# Side-chain swaps in a minibinder against a PadR family regulator

The target is a DNA-binding transcriptional regulator of the PadR family.

Target sequence: MLELSILGFLYEEPLHGYELKARIQALSGHIRPVSDGALYPAIARLVKAALLEQRTEPGSGAAHRRILSLTETGRTELLARLRNPKDTEITDGQRFFTLLAFLRHLPDRAEQAAVLRRRQSFLDTPSSFFYRDGEPVRAEEAPDVFRQGMLRIARATGAEERAWLDEAIRGLES

Starting binder sequence: GKTVEELDEEDERLQSALYREFTQLQELRKRAGGKYDKEITEMLQEPKAMMEMINLRMAERHQ

Co-folded model of the target and the binder:
Amino acid sequence: MLELSILGFLYEEPLHGYELKARIQALSGHIRPVSDGALYPAIARLVKAALLEQRTEPGSGAAHRRILSLTETGRTELLARLRNPKDTEITDGQRFFTLLAFLRHLPDRAEQAAVLRRRQSFLDTPSSFFYRDGEPVRAEEAPDVFRQGMLRIARATGAEERAWLDEAIRGLES
Amino acid sequence: GKTVEELDEEDERLQSALYREFTQLQELRKRAGGKYDKEITEMLQEPKAMMEMINLRMAERHQ
């Protein structure tokens, strides 16, 4: 997901490394900090692959002063990754929400809807965490009111995602 | 001694295999027109649980 986020933000505009880092961290609501030890090796790989280019400003060697931009090959690669996400990007909720942040860059609404339909299909079977022996876990089976809250919140979150997916797909296909 | 990258690649391959099995079962349920919905829904639980476990394992590796 780190590479997708780097490509996605740079698709919009060139950024300094520190601006890119801040935007990637903001995308997760600052829940998952992005270390320099993860970020700058990912940038280096993308530069080596000719998906990014970087320019160091005169008189500065600091990584936060580098201007990063997406190459034409990098723009094509971002669109290819958005069009055909990895399966984990569909099945992992956090990865899927990161994907959503950039899905608007696909010009074809049918392709946008196709990605959403993969997620919708995956959610058609409820999470195993809400079932035991083929039956929904009942709220009164929870050991305390706080565990009941966890079940209720998780189910409400899943219901809202499914409702939004249905609405979004209809809008994209109309 | 595997690297984080090697472990992630293995987990992604396993995730993709499970996702393929999962989607094949969903297609079977759709084509069966409801005839075996209970049985197929039960068959979907194991690959779904395994995918959820793999996603959690990958997330924990990167904390």

Every structure and binding outcome here comes from prediction, and nothing is measured.

Step 1. The swap is Q to H at position 45, in the binder's second helix, where the glutamine only grazes target T125, S128 and Y131. Note: this swap is expected to strengthen the complex with the target. H45 rests against target Y131, probably because its ring offers the tyrosine a broader surface than an amide does. It is carried forward.

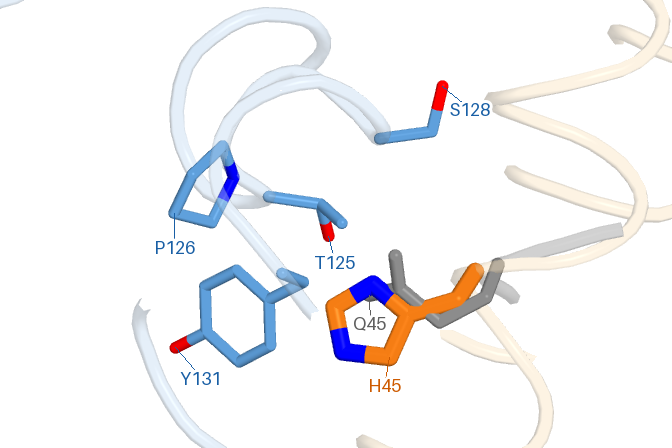
Q to H at position 45, with the old side chain gray, the new one orange, and target T125, P126, S128 and Y131 blue. Each close-up shows one of several predicted models, with close polar atoms joined by dashes; only those that persist from model to model count as bonds in the text.

Step 2. Helix 2 takes E to L at position 42, H to I at 45, A to Q at 49 and E to H at 52. E42 and A49 brush target G134 and S128 respectively, H45 lies against target Y131, and E52 hydrogen-bonds to target S127 and S128. What these swaps do to predicted binding is weaken it. No reliable pose emerges. Losing the bonds to the serines may contribute, but the four effects cannot be separated.

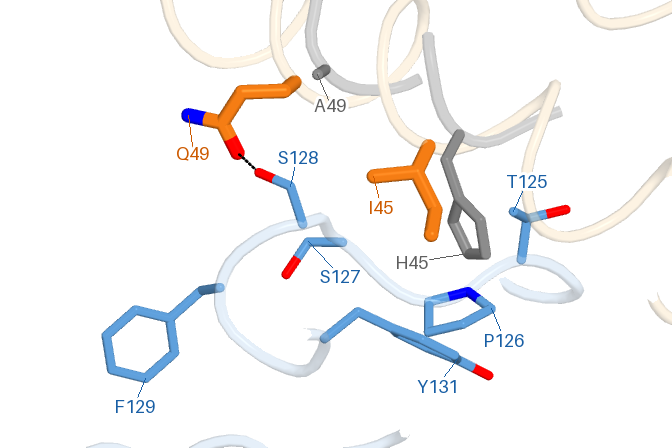
H to I at position 45 and A to Q at 49, beside target T125 through F129 and Y131.

Step 3. The swaps are Y to D at position 19, in helix 1, and M to Y at 51, in helix 2. Y19 leans on target D87 and T91, and M51 on target F122. Our model suggests that the pair greatly hinders recognition of the target. The binder cannot be placed with confidence. Plausibly, target D87 repels the new aspartate, while the rigid tyrosine fits poorly where a flexible methionine sat.

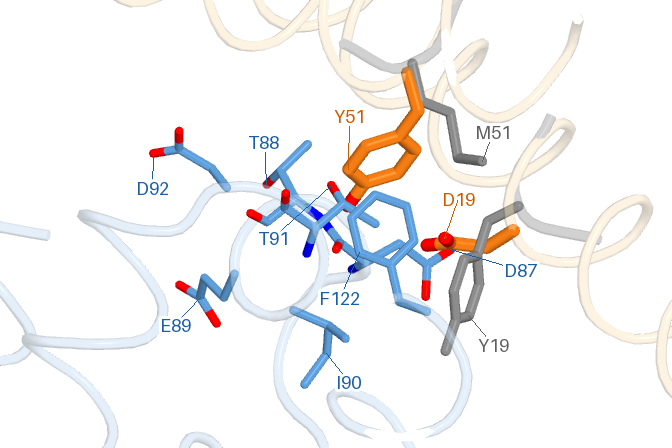
Y to D at position 19 and M to Y at 51, overlaid on the earlier pose, with target D87 through D92 and F122.

Step 4. This step combines E to M at position 12, H to Y at 45, A to S at 49 and E to H at 52. E12, in helix 1, forms salt bridges with target K86 and R95, while the other three meet the target's S127, S128 and Y131 patch. The variant's predicted binding falls far short of the running best. Its pose is uncertain, and removing two carboxylates that both have polar partners is one possible cause.

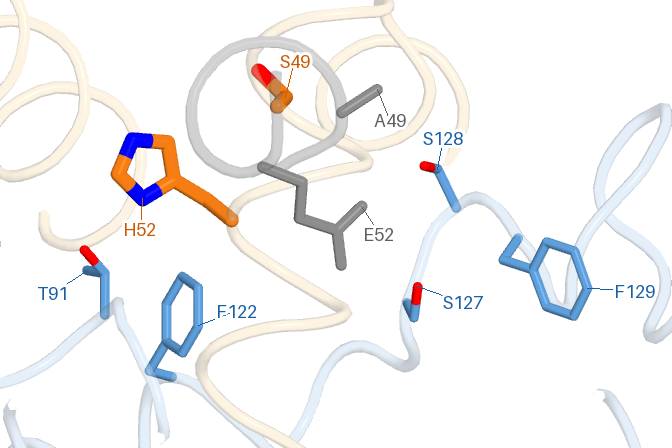
E to H at position 52 and A to S at 49, overlaid on the earlier pose, with target T91, F122, S127, S128 and F129.

Step 5. The swaps are H to E at position 45 and N to D at 55. H45 contacts target Y131. N55, also in helix 2, hydrogen-bonds to the side chain and backbone of target T91 and sits against D92. With both swaps in place, modelled binding is far weaker than for the running best. No dependable contacts can be read, but aspartate lacks the amide's hydrogen-bond donor and would bring negative charge beside target D92. E45 may add to the cost.

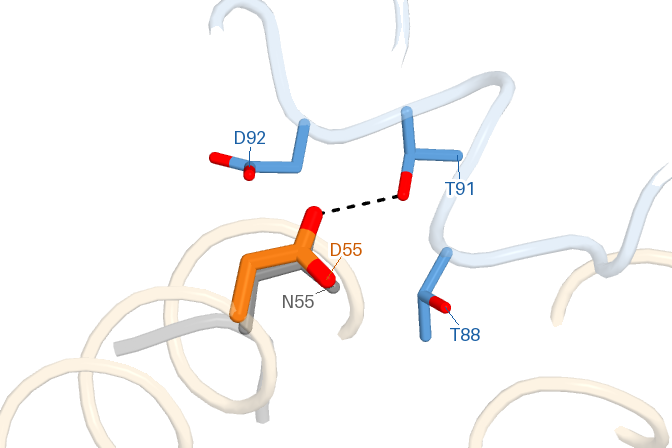
N to D at position 55, with target T88, T91 and D92.

Step 6. The binder takes Q to D at position 26 and N to R at 55. Q26, in helix 1, hydrogen-bonds to the side chain and backbone of target S121, as N55 does with target T91. Relative to the running best, the pair greatly weakens the computed association. The pose is unresolved. Aspartate may be too short to reach S121, and arginine too long for the spot beside T91, despite the target's nearby acidic D92.

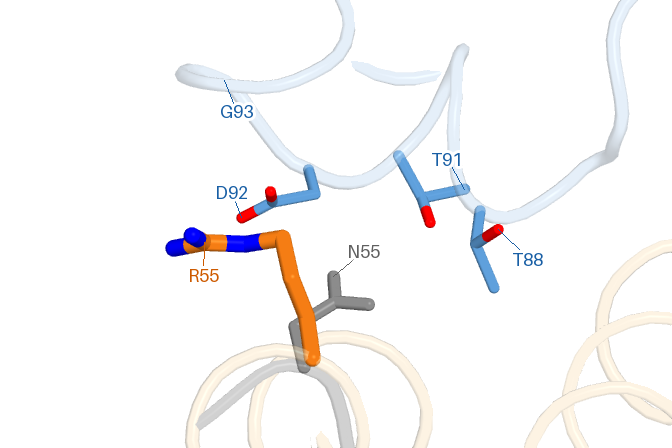
N to R at position 55, overlaid on the earlier pose, with target T88, T91, D92 and G93.

Step 7. The swaps are A to L at position 49 and E to N at 52. A49 lightly touches target S128, and E52 bonds to target S127 and S128, including the latter's backbone. Note: these swaps are expected to weaken the complex. With no trustworthy pose, the reason is conjecture: the shorter asparagine may miss the serines, or leucine may crowd them.

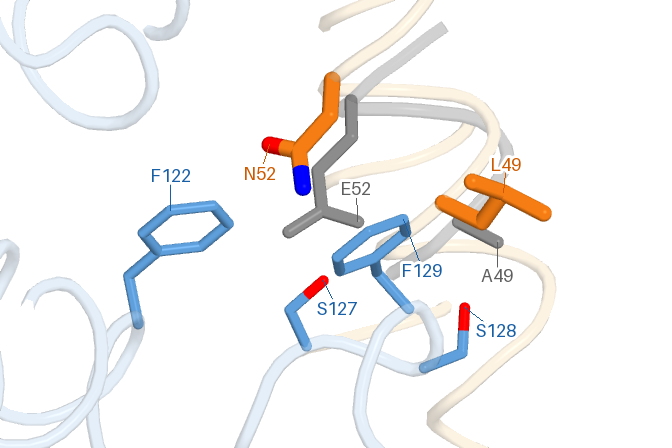
E to N at position 52 and A to L at 49, with target F122, S127, S128 and F129.

Step 8. This step pairs Y to H at position 19 with K to G at 48. Y19 covers target D87 and T91. K48, in helix 2, lies along target F122, T125 and P126 and hydrogen-bonds to the backbone of the first two. What the pair does to predicted binding is weaken it sharply. No convincing pose results. Glycine can supply none of lysine's side-chain contacts and tends to loosen helices, a likely cost, though the smaller ring at 19 may matter too.

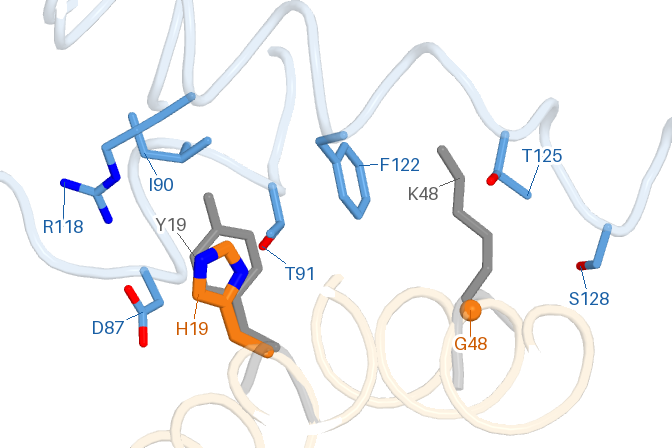
K to G at position 48 and Y to H at 19, overlaid on the earlier pose, with target residues including D87, T91, F122 and T125.

Step 9. Helix 1 takes E to D at position 12 and Q to H at 15. E12 pairs with target K86 and R95, while Q15 touches target T88 and hydrogen-bonds to T91. Our model suggests that these swaps greatly enhance recognition of the target. H15 keeps that bond and nestles against target D87, T88 and T91, whereas D12 only skims target K86 and T88. Binder S16 loses its bond to target D87, and binder N55 its bond to the T91 backbone. The ring's wider packing may outweigh these losses, although neither swap is tested alone. Both join the running best.

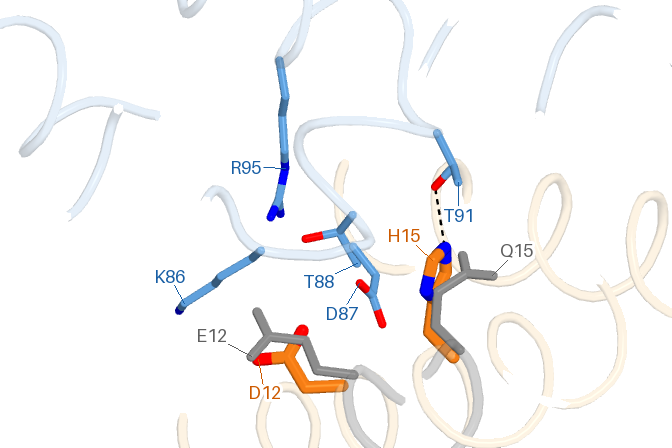
Q to H at position 15 and E to D at 12, with target K86, D87, T88, T91 and R95.

Step 10. The swaps are Y to R at position 19 and K to E at 38. Y19 rests on target D87 and T91, and K38, in helix 2, just reaches target E135. This variant's modelled binding underperforms the running best. The binder adopts a different pose, in which neither new residue holds a lasting contact. Arginine might seem a natural partner for target D87, but the tyrosine's flat ring may matter more than opposite charge.

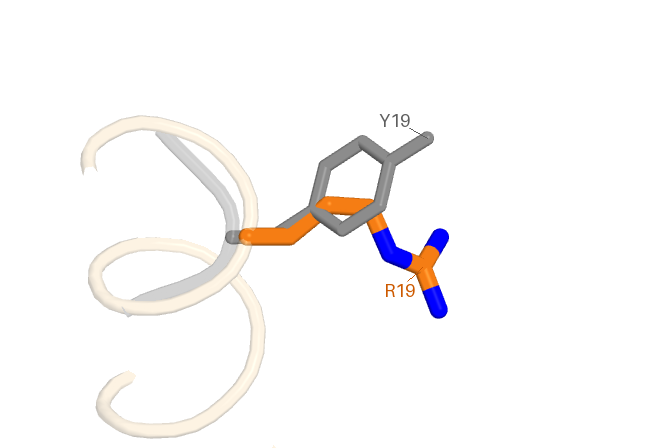
Y to R at position 19, with the old binder overlaid on the new pose and no target residue near enough to draw.

Step 11. The binder takes T to V at position 23 and H to M at 45. T23, in helix 1, has no stable target contact, and H45 meets target Y131. With these swaps in place, predicted binding is stronger than for the running best. V23 also lacks a steady partner, but M45 spans target S128 and Y131, and binder T41 now touches target P126. Binder Q26 and E52 each lose a hydrogen bond, to target S121 and S127 respectively, and binder K48 leaves P126. Flexible, nonpolar methionine may mould to this patch better, though V23 could help indirectly. Both swaps are kept.

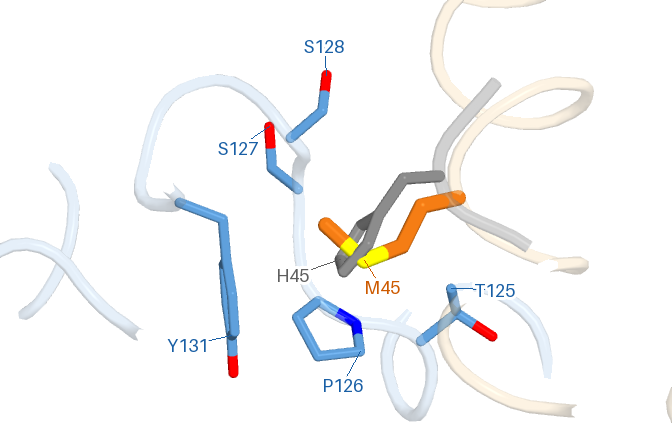
H to M at position 45, with target T125 through S128 and Y131.

Step 12. The single swap is H to R at position 15, where histidine contacts target D87, T88 and T91 and hydrogen-bonds to the last. Relative to the running best, it greatly weakens the predicted association. The binder has no credible placement. Here the loss belongs to one position, which suggests that the site suits a compact polar ring better than a long cation, even with target D87 close by.

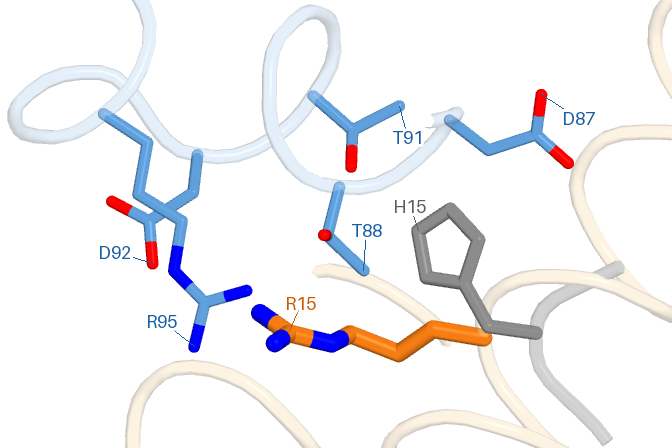
H to R at position 15, with target D87, T88, T91, D92 and R95.

Step 13. The swaps are R to K at position 20, in helix 1, and H to N at 62, in helix 2. Neither old residue consistently touches the target. Note: the pair is expected to leave the complex essentially unchanged. The new residues likewise find no regular partner, which probably explains the neutral result. The running best stays as it is.

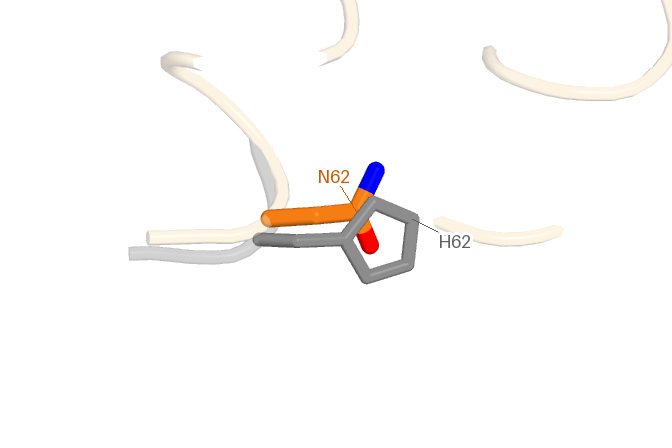
H to N at position 62, with no target residue near enough to draw.

Step 14. This step pairs Y to F at position 19 with K to Q at 48. In the running best, Y19 lies on target D87 and T91 and hydrogen-bonds to R118, while K48 packs against target F122 and T125 and bonds to their backbone. What these swaps do to computed binding is weaken it severely. F19 keeps the packing and adds target F122, but has no hydroxyl for R118. Q48 shifts to target S127, bonding to its backbone. Binder D12, S16 and Q26 gain polar links to target K86, D87 and T125 respectively. These apparently cannot make up for losing the lysine's grip, the hydroxyl, or both.

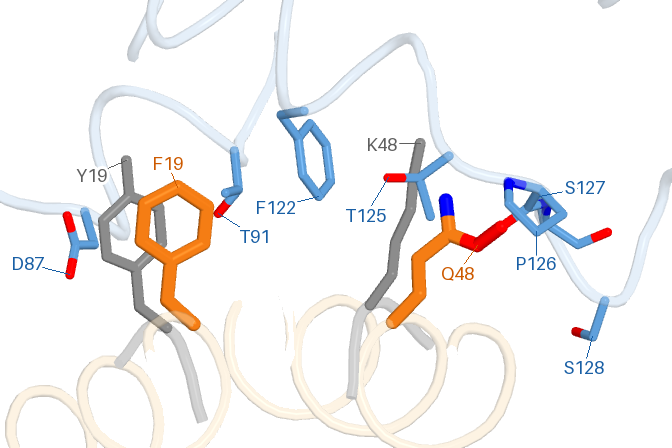
K to Q at position 48 and Y to F at 19, with target D87, T91, F122 and T125 through S128.

Step 15. The swaps are R to K at position 20, P to L at 47, L to A at 56 and H to N at 62. None of the old residues has a persistent target contact. Our model suggests that the set enhances recognition of the target. The new residues make no such contact either, yet binder D12 gains a salt bridge with target K86, binder Q26 recovers its bond to target S121, and binder T41 leaves target P126. Since the swaps at 20 and 62 are neutral in step 13, the gain probably involves 47 or 56. Removing a proline from helix 2 could steady it, though that is not tested alone. All four are carried forward.

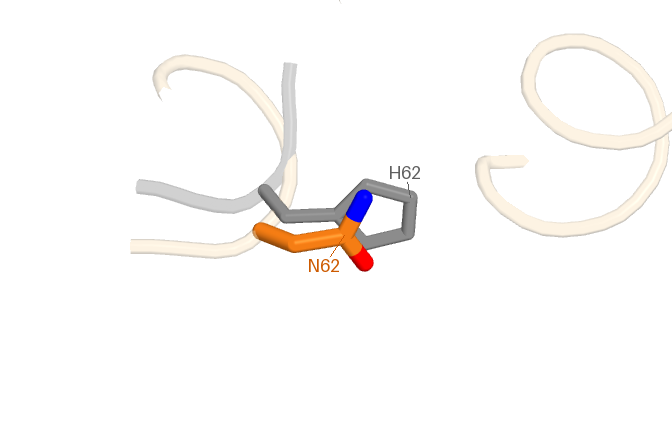
H to N at position 62, with no target residue within drawing range.

Step 16. The binder takes M to E at position 45 and N to Q at 55. M45 now lies across target P126, S128 and Y131, and N55 bonds to target T91 beside D92. The variant's predicted binding underperforms the running best by a wide margin. No firm pose is found. A carboxylate likely suits the proline and tyrosine rings poorly, and glutamine's extra methylene may push its amide out of register with T91.

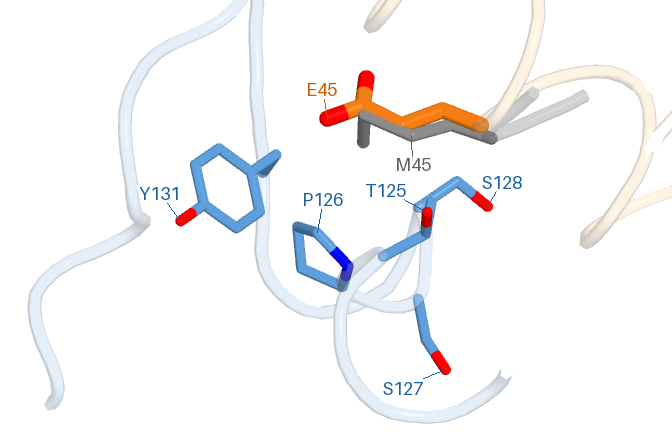
M to E at position 45, with target T125 through S128 and Y131.

Step 17. Helix 2 takes N to Y at position 55 and M to E at 58. N55 bonds to target T91 and touches D92, while M58 makes only glancing contact with target T88 and R95. With this pair in place, binding is predicted to be much weaker than for the running best. Y55 presses against target T91 and D92 without the hydrogen bond. E58 forms a salt bridge with target R95, but binder D12 loses its own with target K86. The new bridge seemingly cannot offset the lost bonds or the added bulk at 55.

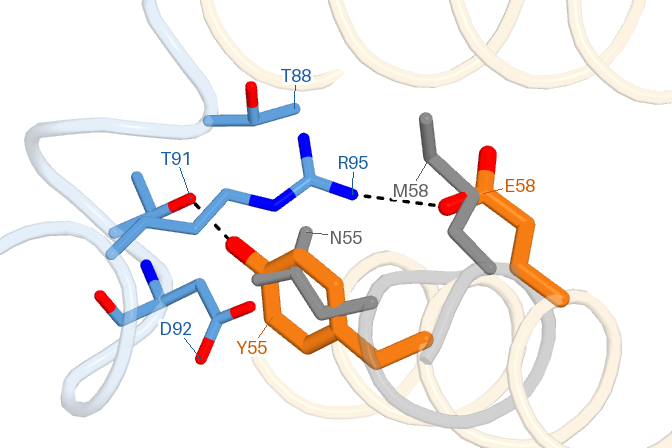
N to Y at position 55 and M to E at 58, with target T88, T91, D92 and R95.

The best design overall is that of step 15, which has a confidently modelled interface and is predicted to bind far better than the start. It carries D12, H15, K20, V23, M45, L47, A56 and N62.

Final binder sequence: GKTVEELDEEDDRLHSALYKEFVQLQELRKRAGGKYDKEITEMLMELKAMMEMINARMAERNQ

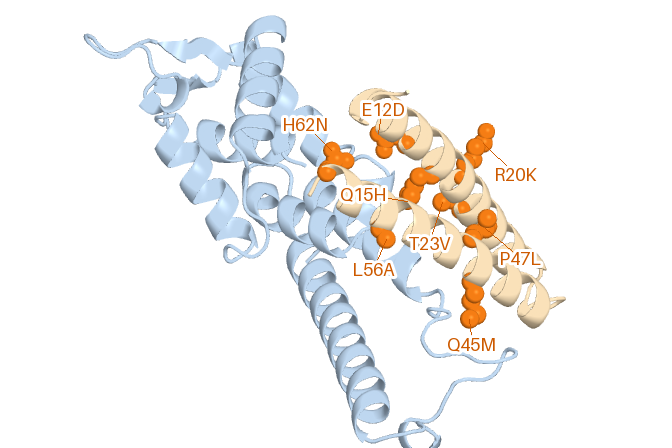
The whole final complex, with the target pale blue, the binder pale orange, and side chains that differ from the start as orange spheres.

The predictions favor a binder whose two helices engage two stretches of the target. Along target K86 to D92, they favor a compact hydrogen-bonding ring at binder position 15 (H), an aromatic ring at 19 (Y) and a short neutral amide at 55 (N), all gathered around target T91, with an acid at 12 (D) facing target K86. Along target S121 to Y131, binder F22, L44 and M51 supply nonpolar packing around target F122 and T125, and binder Q26 bonds to target S121. Here the predictions also favor a lysine at 48 to reach the target's backbone, and a flexible nonpolar methionine at 45 over target P126 and Y131. Away from the interface, a second helix without proline may help.

The clearest thing to avoid is arginine at binder position 15. On evidence from combined swaps only, the predictions also disfavor glutamate at 45 and the tested replacements of binder Y19, K48, N55 and E52, although E52 is not among the final design's main contacts. They tend to favor preserving close fit and the hydrogen bonds of H15, K48 and N55 over gaining salt bridges elsewhere.